Side-chain changes in an antibody Fv against the anuran LOC100049121 protein

The site on the LOC100049121 protein from Anura posed a problem of mixed chemistry. A helix rich in glutamate and lysine lay beside a loop carrying serine and asparagine and a strand bearing another glutamate, with only scattered nonpolar side chains among them. An antibody covering such a surface has to compensate for the water it strips from polar groups while finding enough carbon to pack against.

Target sequence: MMCGGTGKQRAADTEVQEICEKVKAEFVQKSGVNSSVFEAVSYKTQVVAGTNYFIKAHIGGNKCAHLRVYKRLPHQQEVLSLDSFLLDKTMEEEIVYF

Starting Fv: VH: QVQLQESGPGLVKPSETLSLTCTVSGFSINYYRWHWVRQAPGKGLEWLGVIQFLGLTFYNTPFTSRLTISVDTSKNQFSLKLSSVTAADTAVYYCARLSYIDGAHWGQGTLVTVSS VL: EIVLTQSPDFQSVTPKEKVTITCRASQSIYPFLHWYQQKPDQSPKLLIKHASTLVSGIPSRFSGSGSGTDFTLTINSLEAEDAATYYCQQSFDDIYTFGQGTKLEIK

The predicted pose of the binder on its target:
Amino acid sequence: MMCGGTGKQRAADTEVQEICEKVKAEFVQKSGVNSSVFEAVSYKTQVVAGTNYFIKAHIGGNKCAHLRVYKRLPHQQEVLSLDSFLLDKTMEEEIVYF
Amino acid sequence: QVQLQESGPGLVKPSETLSLTCTVSGFSINYYRWHWVRQAPGKGLEWLGVIQFLGLTFYNTPFTSRLTISVDTSKNQFSLKLSSVTAADTAVYYCARLSYIDGAHWGQGTLVTVSS
Amino acid sequence: EIVLTQSPDFQSVTPKEKVTITCRASQSIYPFLHWYQQKPDQSPKLLIKHASTLVSGIPSRFSGSGSGTDFTLTINSLEAEDAATYYCQQSFDDIYTFGQGTKLEIK
């Protein structure tokens, strides 16, 4: 049984922003965050049976959230789930696995 | 390819409500954020407000009492209503999707004149 | 509200000269500042995003720089087609704002 590898921190791109948008409804519902700003800043990946995305998302002002989004394998239609998040992050804080 | 197109009456009488619709094609309005921006003749750009799919809105402070932005997901449209208009509300009105990861997309703009 | 103040308001310039336009924010917003070009009767066109990233398809004579509160748009070797009004715009806060604009004309 293989543990997932860890990825390098990368600048956000279109794919990661689309992941953010697809989980946004669940994030807002669970976090209660009320902001018009929701823009990915950076991310890391972790290979599992699928991929975990650890995304730093700017949510307005000097505030970020870190999202853990699980992307399933292609045969599972790459369905996304928002598995966890951390609030009260600054823009300077680096992503740590959680 | 995302395209945005403003539509609505070009002439509105003072004290009435200015109503515009933005039709989005090539992309689902259920994602990202959808903005209204206006520009009075000879003046600069003025941001009016934004709406998200879940109905969350933010309005520029001077407009909070007069502005309503709404979304109609079945038509892939979002709309602006500005009540109690005066000649100062005469402007070109733009709709836009402002996502700086993916780029900025603007409608062509529509002139609304407030006049008797 | 985050106020963006551009300088100058107006500049008449000779072709092939270097042009510098500044934008000062009322608080730290880096990197969430963007630059637009607007010609008469046209929609705004994004030139620079996130302070310094050149948008695909925009000529390399345009560049952006800045940090914290102070941002600069530079046009190296101005061309006649660059006559336009330029706006800075911030996406740091829930309420977006534009600078008042800088109009460039060709001598």

All structures and binding outcomes here came from computation, and none from experiment. Residues are numbered sequentially along each chain, without an antibody numbering scheme. Antibody residues carry the prefix VH or VL, and unprefixed residues belong to the target. Each variant was built on, and compared with, the working design, meaning the best design up to that point.

(1) The variant combining VH Y32F and VL F92M was expected to be a weaker binder than the starting design and was set aside. Without its hydroxyl, VH F32 still lay against Q17 and E21 and kept its backbone hydrogen bond to E21. VL M92 preserved the contacts with G61 and N62 and added a backbone hydrogen bond to target H58. Nearby, VH R33 lost its salt bridge to E21 and its hydrogen bond to the F38 backbone. Neither changed residue showed an obvious defect, and their effects could not be separated.

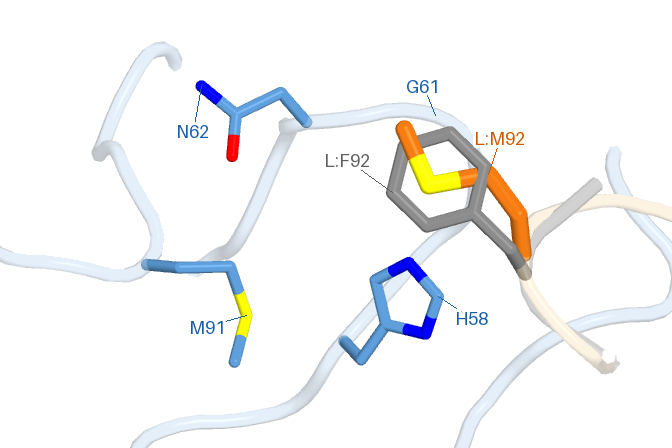
VL F92M beside target H58, G61, N62 and M91, with the old side chain in gray, the new one in orange and target residues in blue. The close-ups each come from a single predicted structure, whose polar contacts are dashed; the text goes by what most predictions agree on, which may be fewer bonds.

(2) With VH I101S and VL F32K, the Fv was expected to be a much weaker binder, and neither change was kept. VH I101 had packed against D13, Q17 and E39, and VL F32 against H58 and M91. The variant could not be placed reliably on the target, so its contacts were unknown. Exchanging two hydrophobic side chains for a small polar one and a charged one plausibly removed important packing, although either change might have dominated.

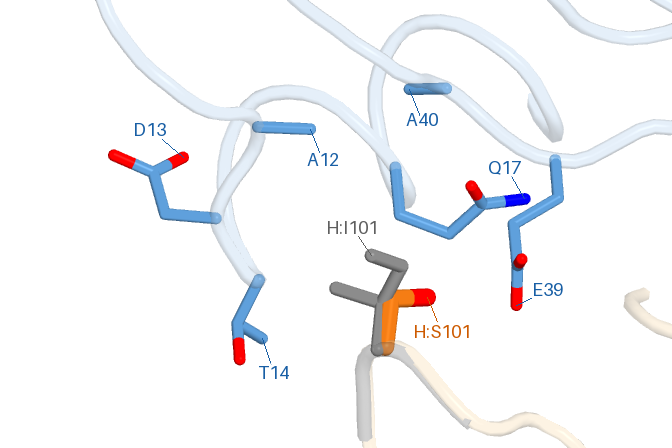
VH I101S, laid onto the earlier design's pose, with target A12, D13, T14, Q17, E39 and A40.

(3) VH L56T was expected to leave binding about the same, and the leucine stayed. In CDR-H2, that leucine had rested on N34 in the target loop. The shorter threonine only grazed N34, and VH F58 also lost contact with it, which suggested that packing on this asparagine contributed little.

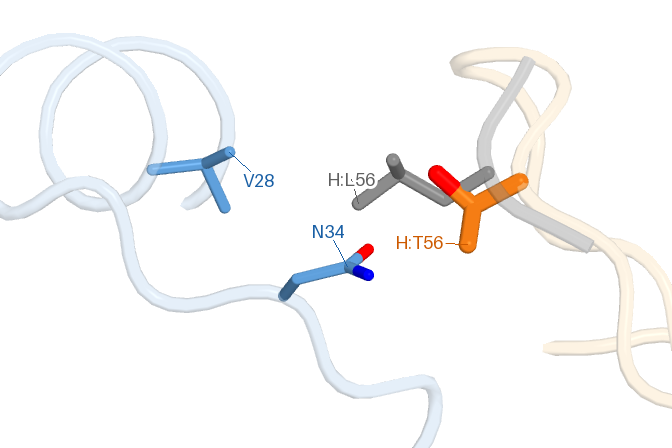
VH L56T near target V28 and N34.

(4) Together, VH L54M and VH S99Q gave what was expected to be a stronger binder, and both entered the working design. In CDR-H3, VH S99 had scarcely reached Q17 or E39, whereas the longer glutamine packed against Q17. VH M54 kept the leucine's contact with V28 but not with A25. Elsewhere, VH I101 gained A12 and VL Y30 gained N62 and M91, while VH R33 gave up both its salt bridge to E21 and its proximity to the like-charged K24. The glutamine's reach may have helped, but neither change was tested alone.

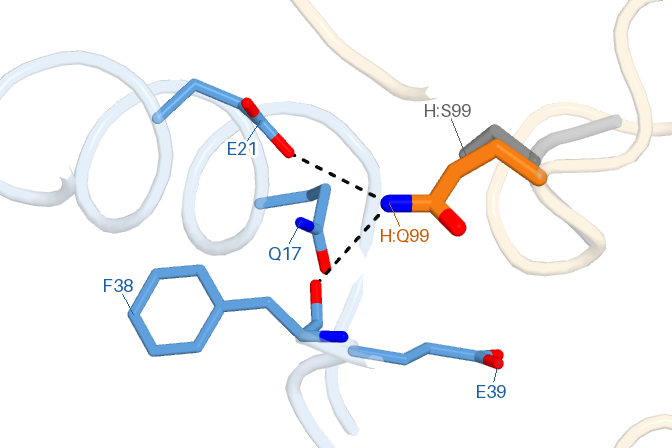
VH S99Q with target Q17, E21, F38 and E39.

(5) The VH V50T variant was expected to be a much weaker binder and was discarded. Valine and threonine at this CDR-H2 position both made only marginal contact with S36, so direct contacts did not explain the size of the loss. Farther away, VL Y30 left N62 and M91, and VH L56 left S35. A hydroxyl in place of a methyl group may have disturbed the packing that supported the antibody's loops.

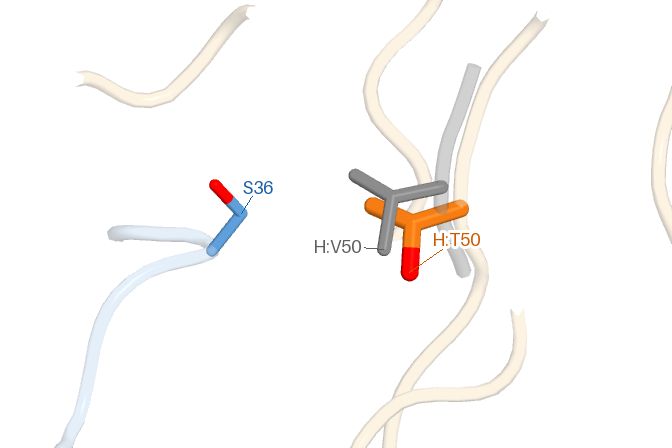
VH V50T next to target S36.

(6) Changing VH Y32 to leucine (VH Y32L) was expected to make a much weaker binder, so the tyrosine remained. This CDR-H1 residue had lain against Q17 and E21 on the helix, with its backbone hydrogen-bonded to E21. No dependable model of the variant complex emerged. A branched aliphatic side chain may have been a poor substitute for a flat ring spanning these long polar side chains.

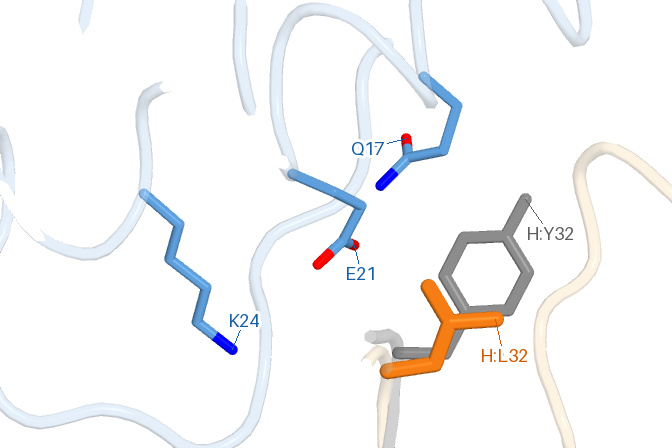
VH Y32L with target Q17, E21 and K24.

(7) VH I101L produced a variant expected to be a much weaker binder, and it was not adopted. The isoleucine in CDR-H3 had touched A12, D13, Q17 and E39, and the leucine kept all but E39. VL Y30 lost N62 and M91, VH L56 lost S35, and VH R33 again paired with E21 close to K24. Because the two side chains are isomers, the loss probably reflected how their shapes fitted this particular arrangement of the interface.

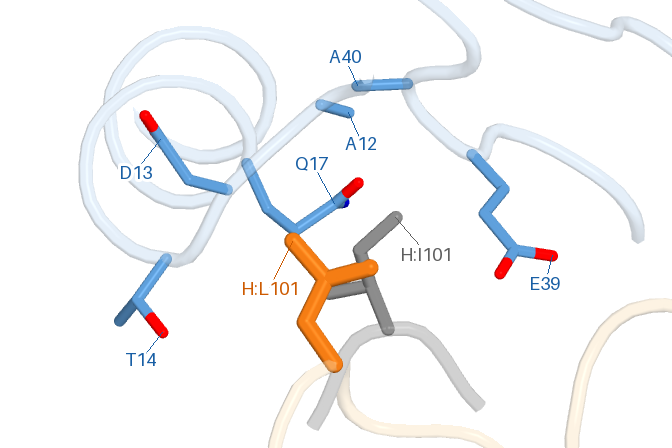
VH I101L among target A12, D13, T14, Q17, E39 and A40.

(8) An Fv carrying VH Y32W and VL F32M was expected to be a weaker binder, leaving the working design unchanged. The tryptophan retained Q17 and the backbone hydrogen bond to E21 but no longer packed on E21. The methionine retained H58 but lost M91, and VL Y30 also withdrew from M91 and N62. Each replacement thus covered less of the target than the original ring, and either could have accounted for the result.

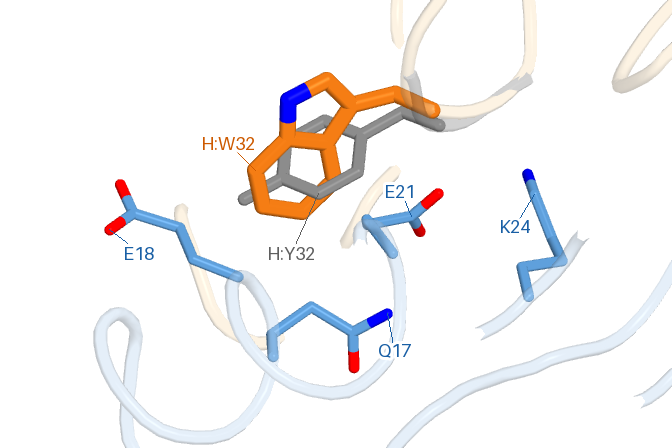
VH Y32W with target Q17, E18, E21 and K24.

(9) The pairing of VH R33S with VH F53V was expected to yield a stronger binder and was carried forward. The arginine had packed on S36 and V37 and hydrogen-bonded to the S36 backbone, whereas the serine only brushed K24 and S36. VH F53 had made no consistent contact, and the valine just reached K24. Around them, VH Y31 regained K22, VH M54 gained A25 and VH F58 gained N34, although VH L56 lost its hold on the loop. Removing bulk, or a positive charge near K24, may have let neighboring residues settle against the helix. The separate contributions were unresolved.

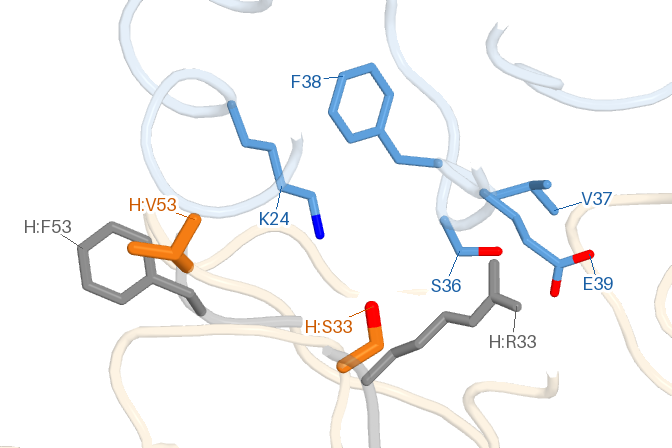
VH R33S and VH F53V with target K24, S36, V37, F38 and E39.

(10) With VH D102L alone, the Fv was expected to be a stronger binder, and it became the working design. The CDR-H3 aspartate had touched T14 and formed a hydrogen bond with it. Leucine gave up that bond but extended across T14, Q17 and E18, while VH Y32 shifted from Q17 to E18 and hydrogen-bonded there. The likely benefit was twofold: a negative charge was removed from an acidic part of the helix, and a nonpolar side chain covered the carbon portions of its polar residues.

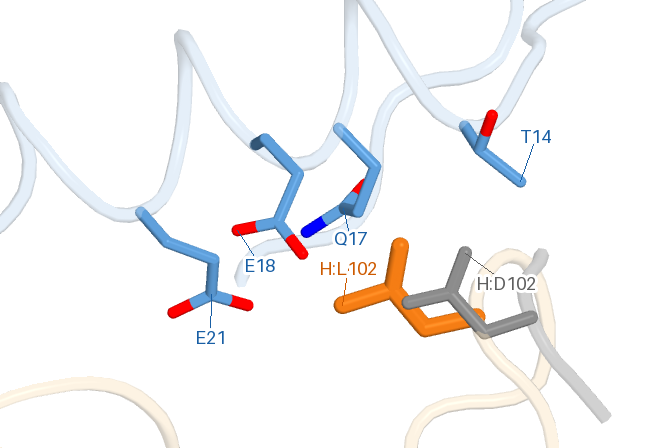
VH D102L with target T14, Q17, E18 and E21.

(11) VH Q99S and VH L102D, which restored two starting residues, were expected to give a weaker binder and were not retained. The glutamine had packed on Q17 and, by this stage, hydrogen-bonded to E39, but the serine hardly met Q17. The aspartate recovered its hydrogen bond to T14 and still touched Q17, yet both it and VH Y32 lost E18. This agreed with variant 10, without establishing how much the glutamine contributed.

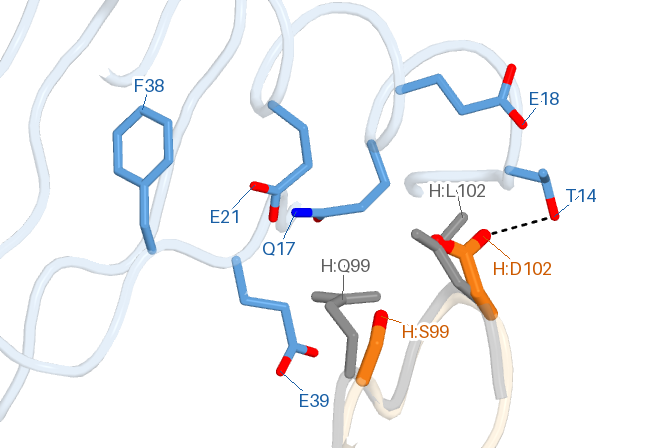
VH L102D and VH Q99S with target T14, Q17, E18, E21, F38 and E39.

(12) When VH I101L was made on the updated working design, the variant was expected to be a comparable binder, and isoleucine was kept. This time leucine held E39 along with A12 and Q17. It lost D13 but added A40 and a backbone hydrogen bond to T14. The contrast with variant 7 suggested that the intervening changes at VH 33, 53 and 102 had allowed a different shape to fit.

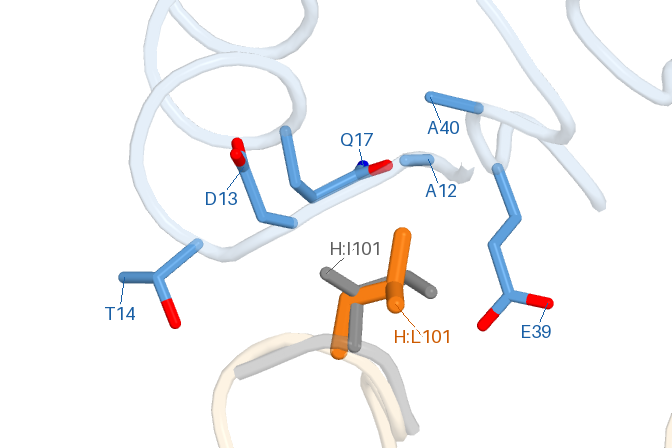
VH I101L surrounded by target A12, D13, T14, Q17, E39 and A40.

(13) The variant with VL H50R and VL Y96F was expected to be neither a stronger nor a weaker binder and was not taken further. VL H50 in CDR-L2 had hydrogen-bonded to E39, whereas arginine made only glancing contact and no salt bridge, despite its complementary charge. VL 96 stayed at the margin of the target loop, near V37 as tyrosine and near S36 and V37 as phenylalanine. A new hydrogen bond from VH Q99 to Q17 may have offset the one lost.

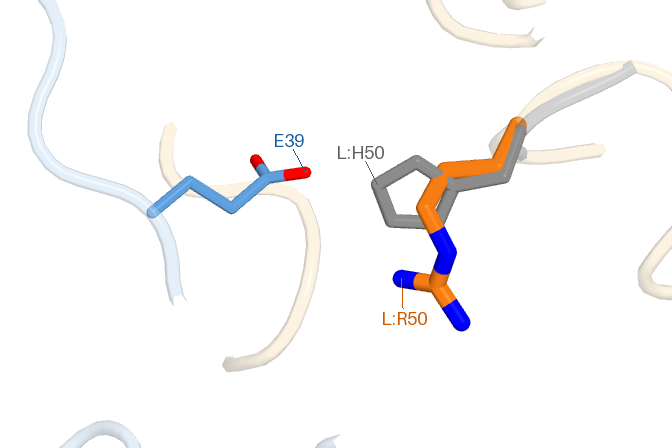
VL H50R beside target E39.

(14) Binding was expected to be essentially unchanged by VL F92Y, so phenylalanine remained in CDR-L3. Both rings packed on G61, and both residues formed a backbone-to-backbone hydrogen bond with it. Tyrosine traded the packing on N62 and a backbone hydrogen bond to H58 for a hydrogen bond to the N62 backbone, apparently an even exchange.

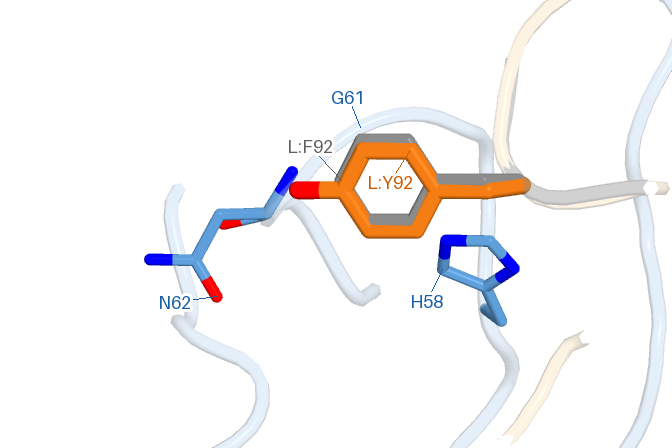
VL F92Y with target H58, G61 and N62.

(15) Introducing VH Q52D and VH L102N gave a variant expected to be a weaker binder, and both were dropped. The aspartate formed a salt bridge with K24, replacing the glutamine's hydrogen bond and packing there and its bond to the S36 backbone. The asparagine kept Q17 but lost T14 and E18, and VH Y32 also parted from E18. Since asparagine is neutral, this hinted that leucine offered more than the absence of charge, although the change at VH 52 could also have been responsible.

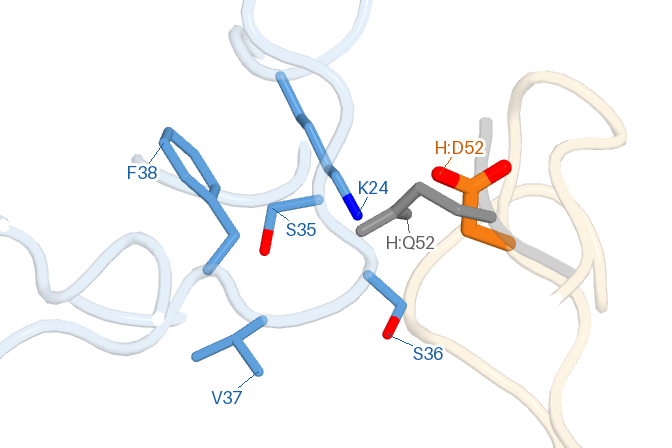
VH Q52D with target K24, S35, S36, V37 and F38.

(16) With VH Q99F and VH Y100F, the Fv was expected to be a much weaker binder, and the working design stood. VH F99 packed broadly on Q17, E21, F38 and E39 but could not supply the glutamine's hydrogen bond to E39. VH F100 kept the backbone hydrogen bond to E39 that tyrosine had made. Covering two carboxylates with a ring that offered no polar partner may have cost more than the added packing returned. A role for the missing tyrosine hydroxyl could not be excluded.

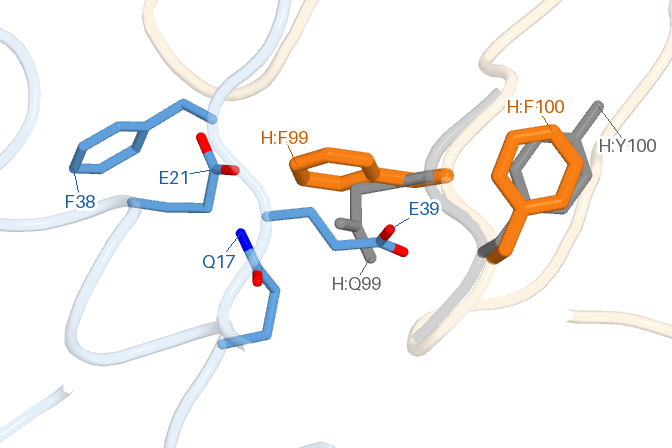
VH Q99F and VH Y100F with target Q17, E21, F38 and E39.

(17) The VH F58H variant was expected to be a similar binder and did not replace the working design. Histidine lay along N34, S35 and S36 just as phenylalanine had. VH Q52 moved its hydrogen bond from the backbone of S36 to that of S35, and VH M54 exchanged A25 for Q29. This polar loop appeared to accept either flat ring.

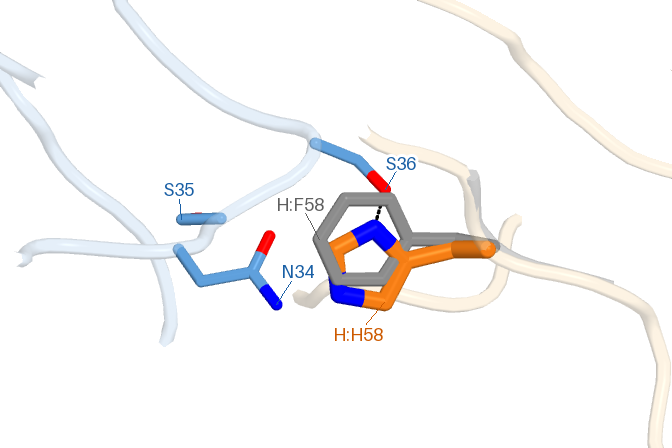
VH F58H along target N34, S35 and S36.

The best design overall was variant 10, which carried VH R33S, F53V, L54M, S99Q and D102L with an unchanged VL. It was expected to be a much stronger binder than the starting Fv, and its interface was modelled with confidence.

Final Fv: VH: QVQLQESGPGLVKPSETLSLTCTVSGFSINYYSWHWVRQAPGKGLEWLGVIQVMGLTFYNTPFTSRLTISVDTSKNQFSLKLSSVTAADTAVYYCARLQYILGAHWGQGTLVTVSS VL: EIVLTQSPDFQSVTPKEKVTITCRASQSIYPFLHWYQQKPDQSPKLLIKHASTLVSGIPSRFSGSGSGTDFTLTINSLEAEDAATYYCQQSFDDIYTFGQGTKLEIK

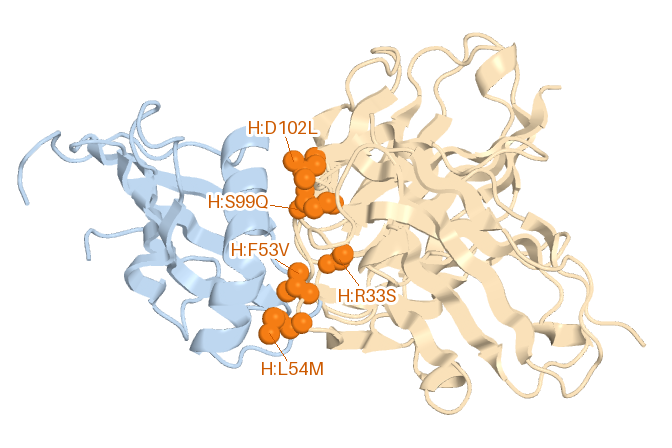
The whole final complex, with the target in pale blue, the Fv in pale orange and the side chains that differ from the start as orange spheres.

The predictions favored a binder that covered the target helix and E39 with well-fitted side chains while keeping polar partners for the charged groups. The clearest single gain was leucine in place of aspartate at VH 102, over T14, Q17 and E18. Beside it, they favored a branched hydrophobic residue at VH 101, where isoleucine was more dependable than leucine, and tyrosine at VH 32 against E18 and E21. Glutamine at VH 99 and methionine at VH 54 were supported as a pair, as were the smaller serine and valine at VH 33 and 53. In the final model, VH Q99 linked Q17 to E39, VH V53 and M54 covered A25 and V28, and VH Q52 joined K24 to the S36 backbone.

Away from the helix, the favored design placed rings at VH 58 along the serine-containing loop, at VL 32 against H58 and M91, and at VL 92 against G61. Histidine at VH 58 and tyrosine at VL 92 were tolerated. VL D94 hydrogen-bonded to S35 and S36 but was never varied. The predictions disfavored threonine at VH 50 and leucine at VH 32, along with paired changes that made VH 101 and VL 32 polar or put phenylalanine at VH 99 and 100. Neither an added salt bridge nor broader contact was enough to ensure stronger predicted binding.